Scientist: The target is an ArnR1-like winged helix-turn-helix domain-containing protein from Nitrososphaeraceae, possibly just one domain of it: MGLFTKEELQRYGEKFLCGLYGQTGGSLDHSANSMEIFFKTISTGAYERPSYGYEATQAILRELESKGFVQTWNLDQEVRITSSGLDKCREICR

The starting design is a 65-residue minibinder: HLSPEERKQQIIQAYVNYLHVYAKYHGYEDVAEEHAKEMRRVLNQYETAAELREAFLETMDRLFA

Backbone model:
Amino acid sequence: MGLFTKEELQRYGEKFLCGLYGQTGGSLDHSANSMEIFFKTISTGAYERPSYGYEATQAILRELESKGFVQTWNLDQEVRITSSGLDKCREICR
Amino acid sequence: HLSPEERKQQIIQAYVNYLHVYAKYHGYEDVAEEHAKEMRRVLNQYETAAELREAFLETMDRLFA
Repeated sequence: MGLFTKEELQRYGEKFLCGLYGQTGGSLDHSANSMEIFFKTISTGAYERPSYGYEATQAILRELESKGFVQTWNLDQEVRITSSGLDKCREICR
Repeated sequence: HLSPEERKQQIIQAYVNYLHVYAKYHGYEDVAEEHAKEMRRVLNQYETAAELREAFLETMDRLFA
């Protein structure tokens, strides 16, 4: 719950959303592996414990879901961008 | 509707899937199956979601330390 400051969560949420957009090509019908998007877009480096990425991904997904930008399935393992999330990406992923 | 045991196994599988992604992105593909087997062995000793979470966190950190 307290993994990120509000500023970090907003920044990481935008990075995650843009990565999802890039991987799915803006398709509303394609799911991606949430943990893969996390590792591709959020630098955790050698500073973080091996277990960190699981809960960090969940925190990011909750933030994006709360804004209506994504939907998740299968215990947060799958994620899909919404039309609202796609609109947001057109603003921020340039 | 999932039985308690089916839900436990669903949770364990999600943690094992994370382990495989972690291994892929950190260069541990050669030990991933070995570590996944150990993770399943450890997690099967527990019953509740809270126990599974704590065991997962500890075991991930131990296996990839």

How does it sit on the target?

Colleague: The structures are predicted, and every binding outcome is computed from them rather than measured. The binder uses helices 1 and 3. On helix 1, Y18 nestles among target M35, F39, G53 and Y54 and hydrogen-bonds to the target backbone. V21, Y22, Y25 and H26 gather around target F39, K24 pairs with target E36, and A14 and N17 meet target Q77. On helix 3, R53 pairs with target E55 and F56 touches target Y54, while L57, M60, D61 and F64 cover the target's R49 to S51 stretch.

Scientist: What happens in the first round, with Y18->H/V21->E/F56->M?

Colleague: Computed binding goes down sharply. The variant cannot be placed reliably, so its contacts are unknown. Plausibly, replacing two rings weakens the packing around target Y54, while binder E21 brings a negative charge close to target E36.

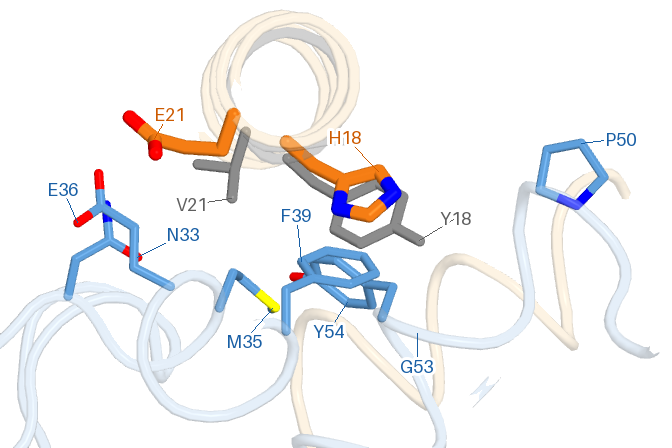
Y18->H/V21->E overlaid on the earlier pose, with old side chains gray, new ones orange, and target residues including M35, E36 and Y54 blue. In every panel, a dashed line is a polar contact in that particular model; the discussion ignores those that don't recur across predictions.

Scientist: And I11->L/Y18->L/K24->Y, all on helix 1?

Colleague: Predicted binding is much weaker. Binder L11 rests more fully on target L75, but Y24 forfeits the salt bridge to target E36. L18 keeps target M35 and Y54 and adds Q77, yet loses target F39, G53 and the backbone hydrogen bonds. The losses apparently outweigh the new packing.

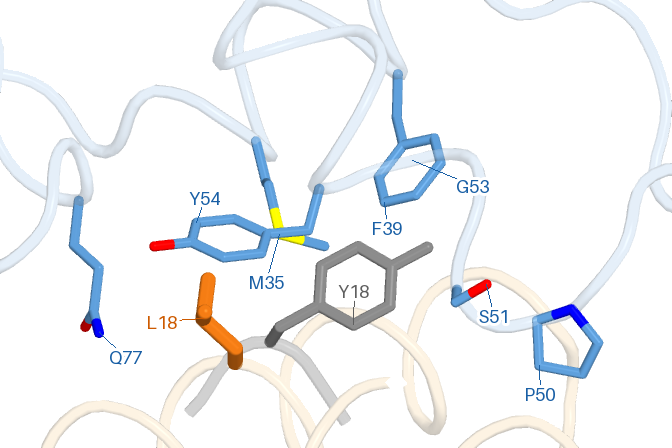
Y18->L among target M35, F39, Y54 and Q77.

Scientist: What about Y25->T/R53->L/D61->R?

Colleague: These substitutions are expected to reduce affinity greatly, and no dependable pose emerges. They remove a ring from beside target F39 and the salt-bridge partners of target E55 and R49. Arginine at binder position 61 may also repel that positively charged R49.

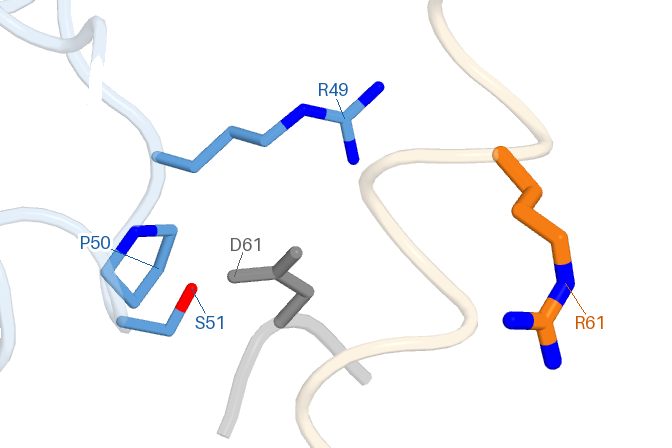
D61->R overlaid on the earlier pose, beside target R49, P50 and S51.

Scientist: How does N17->A/R53->D/F56->N fare?

Colleague: The modelled interaction gets weaker. Alanine cannot make the side-chain hydrogen bond to target Q77, D53 gives up the pairing with target E55, and N56 no longer leans on target Y54. Each substitution removes something, so the blame cannot be divided.

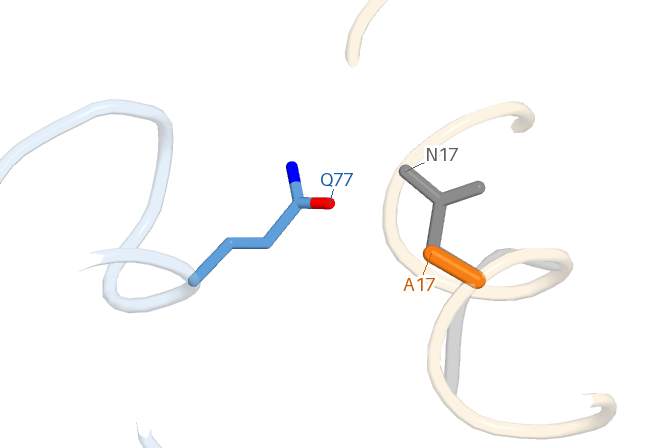
N17->A beside target Q77.

Scientist: What does Y18->F/Y22->D/L57->Y do?

Colleague: It is predicted to diminish binding severely. Binder Y22 lies against target F39 and P50, whereas D22 only grazes them, and a carboxylate probably suits that nonpolar surface poorly. F18 loses target F39 and the backbone hydrogen bonds. Y57 spreads from target S51 onto Y54 and E55, but binder R53 loses its salt bridge.

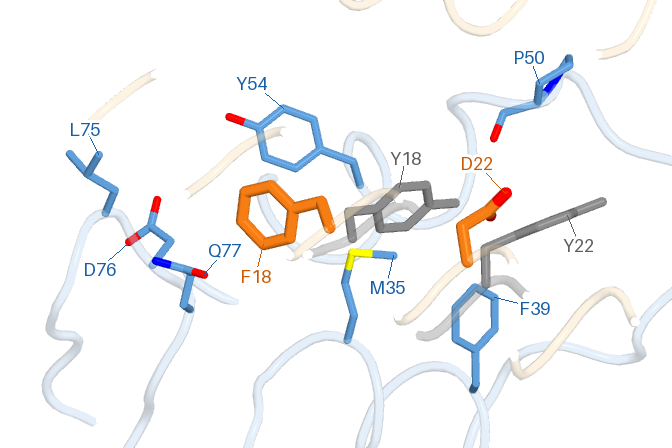
Y18->F/Y22->D near target M35, F39, P50 and Y54.

Scientist: And the round with H26->P/D61->E?

Colleague: Computed binding goes down, leaving the starting design as the running best. The longer E61 still hydrogen-bonds to target S51 but misses target R49, suggesting that reach matters as well as charge. Binder position 26 trades target F39 for Y47. Proline may also distort helix 1, since Y25 slips off target E36 and K40.

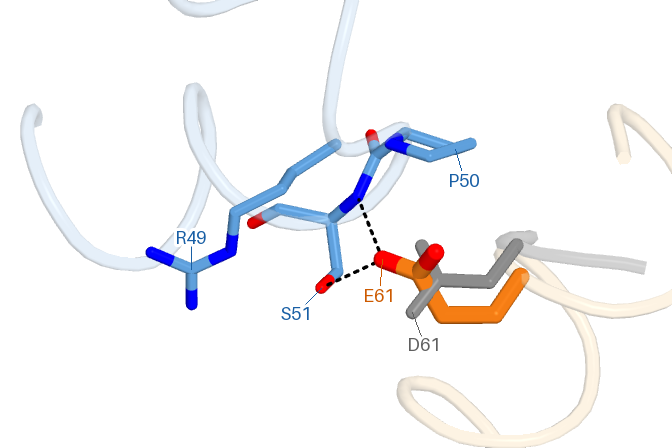
D61->E with target R49, P50 and S51.

Scientist: What comes of A14->I/Y25->F/H26->N?

Colleague: Predicted binding is stronger, and this becomes the running best. The larger I14 keeps target L75 and Q77 and reaches N74, plausibly filling space that alanine leaves open. F25 retains tyrosine's packing on target E36, F39 and K40, while N26 hardly meets that F39. Binder I11 replaces Q10 against target L75, R53 switches from target E55 to a hydrogen bond with Q58, and Y18 moves a backbone bond from target G53 to Y54. No substitution can be credited alone.

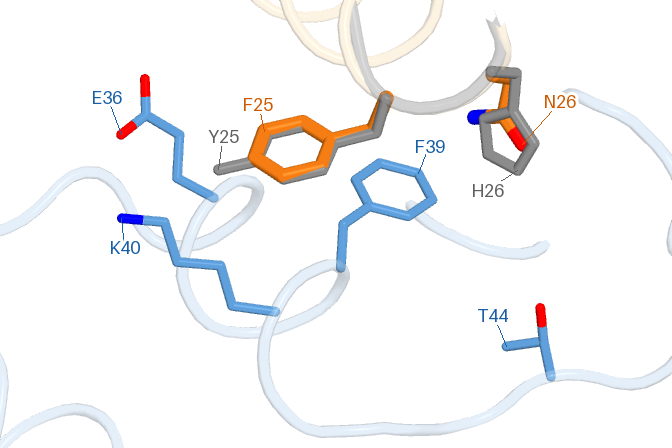
Y25->F/H26->N near target E36, F39, K40 and T44.

Scientist: From that design, what about I14->L/Y18->M/R53->L?

Colleague: The modelled interaction gets far weaker. L14 loses target Q77, and L53 exchanges the bond to target Q58 for packing on Y54. M18 lacks the backbone bonds and, along with binder V21, leaves target F39. A flexible chain may fill this site less well than a ring.

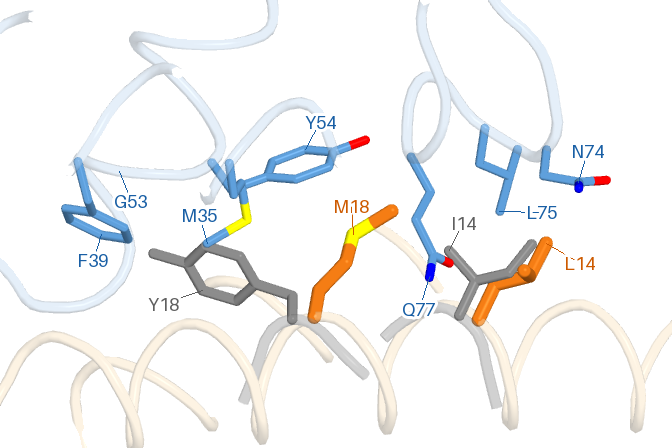
Y18->M/I14->L among target M35, Y54, N74, L75 and Q77.

Scientist: How does N17->D/H35->K compare?

Colleague: Computed binding goes up, and both substitutions carry forward. The contacts do not explain why: D17 hydrogen-bonds to target Q77 as asparagine does, and binder position 35, on helix 2, has no lasting contact with the target in either form.

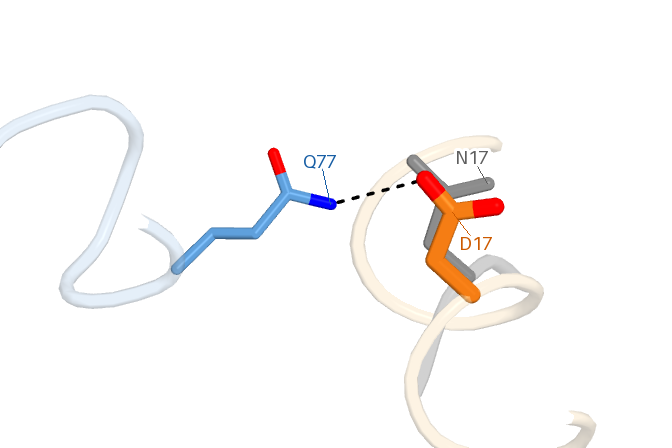
N17->D beside target Q77.

Scientist: What follows from I11->K/F25->W/F64->V?

Colleague: Predicted binding is essentially unchanged, so the running best stays. K11 still touches target L75, presumably through its hydrocarbon stem, and V64 still meets target P50. W25 keeps target F39 and K40 and now hydrogen-bonds to E36. These positions seem tolerant, although opposing effects could cancel.

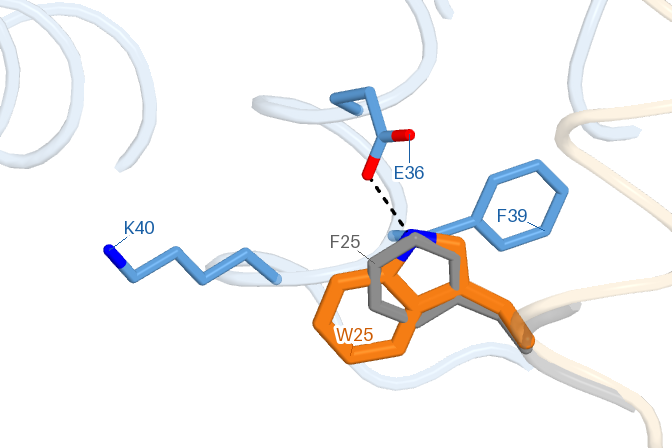
F25->W with target E36, F39 and K40.

Scientist: And I14->A/Y18->F/V21->I?

Colleague: This set is expected to reduce affinity substantially. A14 bonds through its backbone to target Q77 but no longer reaches target N74, and binder D17 loses its own bond to that glutamine. F18 keeps tyrosine's packing partners without its hydrogen bonds. I21 touches the same residues as valine, though its extra bulk might crowd them. Any of the three could contribute.

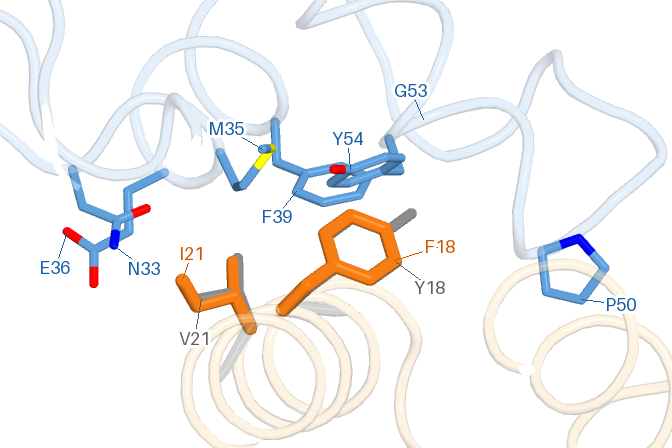
Y18->F/V21->I near target M35, E36, F39 and Y54.

Scientist: What is the result of R7->W/D17->T/D61->F?

Colleague: Computed binding goes down steeply. Binder position 7 makes no consistent contact either way, and T17 touches target Q77 without a hydrogen bond. F61 cannot reproduce aspartate's salt bridge to target R49 or its bonds to target S51, a likely cost. Binder Y18 and Y22 also come away from target F39.

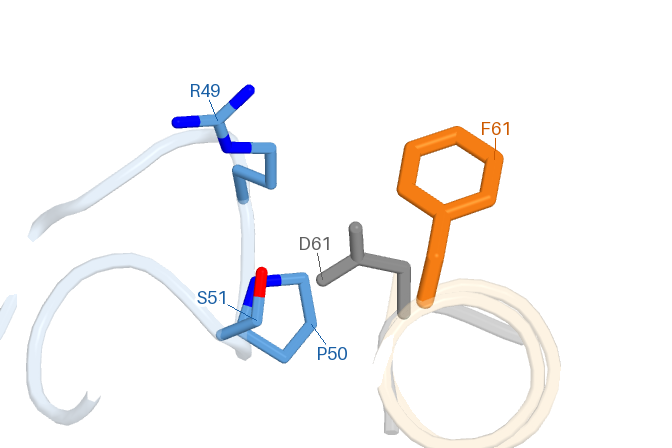
D61->F beside target R49, P50 and S51.

Scientist: How about K24->H/F25->I/M60->H?

Colleague: Predicted binding is far weaker. H24 drops the salt bridge to target E36, I25 retains only target F39, and H60 keeps target P50 but not S51. Binder Y18 and V21 shed contacts too, suggesting that the fit loosens along helix 1.

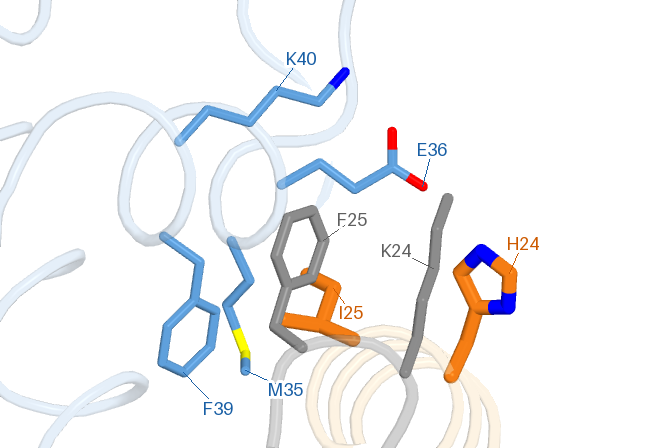
F25->I/K24->H near target M35, E36, F39 and K40.

Scientist: What happens with Y15->F/Y18->F/L57->I?

Colleague: The combination is predicted to boost binding and becomes the running best. F15 stays on target Y54, I57 adds that ring to its contacts with target S51 and E55, and binder R53 now both touches it and hydrogen-bonds to it. F18 gives up target F39, G53 and the backbone bonds, sitting among target M35, Y54 and Q77. Closer enclosure of target Y54 may explain the gain. Y18->F also occurs in two large predicted losses, so the hydroxyl looks dispensable here, with the outcome depending on the surrounding sequence.

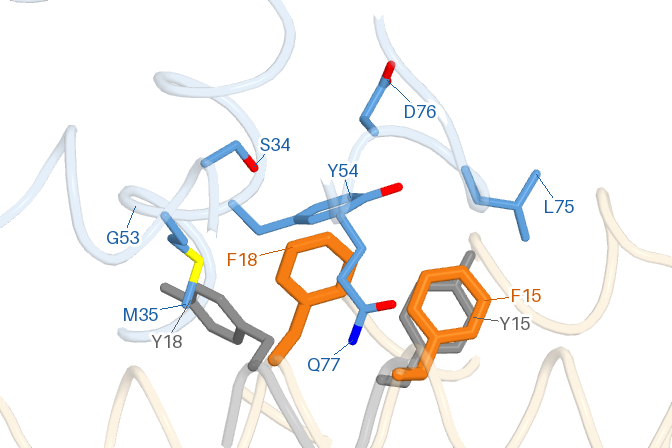
Y18->F/Y15->F among target M35, Y54, L75 and Q77.

Scientist: Building on that, what does F15->N/I57->V/M60->Q do?

Colleague: It makes the modelled interaction weaker. N15 replaces ring packing on target Y54 with a hydrogen bond, while binder R53 loses its bond there. The shorter V57 misses target E55, F18 leaves target Q77, and Q60 keeps target P50 and S51. Reduced nonpolar coverage is one possible cause.

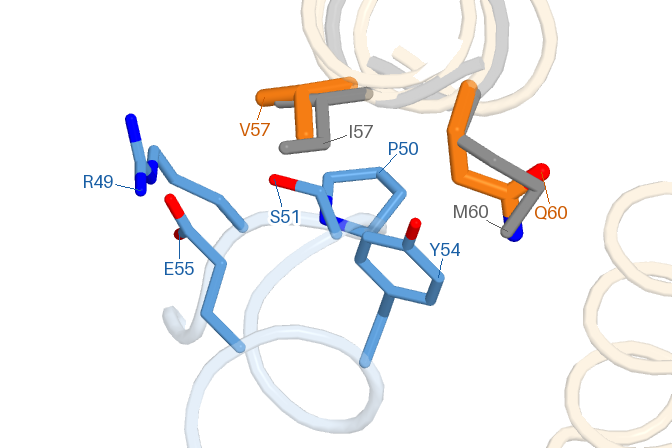
I57->V/M60->Q near target P50, S51, Y54 and E55.

Scientist: And V21->R/K24->L/R53->I?

Colleague: Computed binding goes down a long way. R21 bonds to target N33 and takes over the salt bridge to target E36 that L24 cannot make, but abandons valine's packing on target M35 and F39. I53 merely brushes target Y54, without arginine's hydrogen bonds, and binder D17 and F18 lose their links to target Q77. A relocated salt bridge apparently cannot compensate.

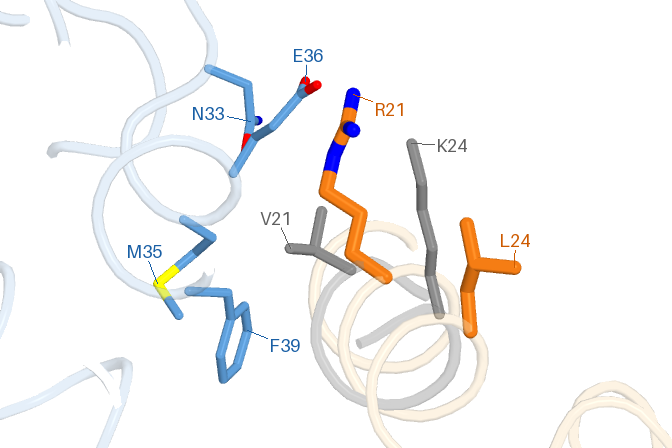
V21->R/K24->L with target N33, M35, E36 and F39.

Scientist: What about D17->Y/V21->A/R53->K?

Colleague: Predicted binding is weaker. Y17 lies against target Q77 without the hydrogen bond, and A21 retains target M35 but falls short of E36 and F39. K53 touches target Y54 yet bonds to neither it nor target Q58, suggesting that charge alone does not replace arginine's branched hydrogen-bonding group.

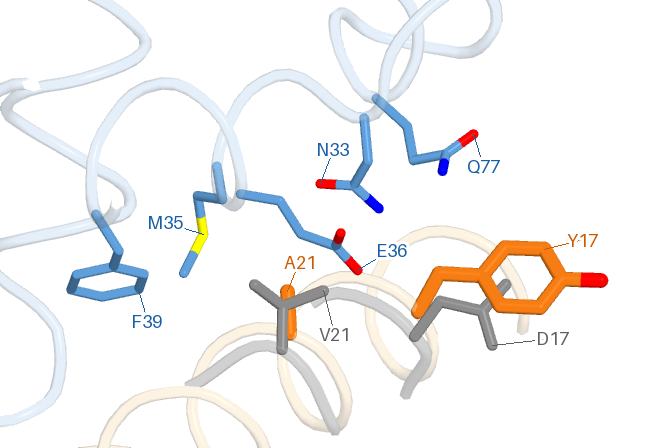
V21->A/D17->Y near target M35, E36, F39 and Q77.

Scientist: Which design is best overall?

Colleague: The one carrying A14->I/Y15->F/N17->D/Y18->F/Y25->F/H26->N/H35->K/L57->I. Its predicted binding is far stronger than the starting design's, and its interface is modelled with confidence. Its sequence is: HLSPEERKQQIIQIFVDFLHVYAKFNGYEDVAEEKAKEMRRVLNQYETAAELREAFIETMDRLFA

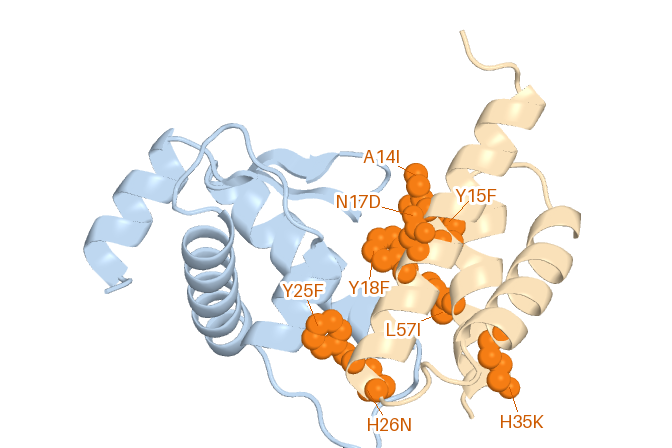
The whole final complex, with the target pale blue, the binder pale orange, and side chains that differ from the start as orange spheres.

Scientist: So what does this target want from a binder?

Colleague: The predictions favor a nonpolar center edged with well-placed polar groups, though grouped substitutions make each preference an inference. On binder helix 1, that means an aromatic ring at 18 between target M35 and Y54, valine at 21 and an aromatic at 25 over target F39, tyrosine at 22 against target P50, and isoleucine at 14 by target N74 and L75. Binder F15, F56 and I57 surround target Y54, and M60 covers target P50 and S51.

Around the edge, they favor binder D17 bonding to target Q77, K24 pairing with target E36, R53 bonding to target Y54 and Q58, and a short, acidic D61 engaging target R49 and S51. Binder positions 11 and 64 appear more forgiving. The predictions argue against leucine, methionine or histidine at 18, charged residues at 21 or 22, small side chains at 25, and substitutions that strip away those polar contacts at the edge.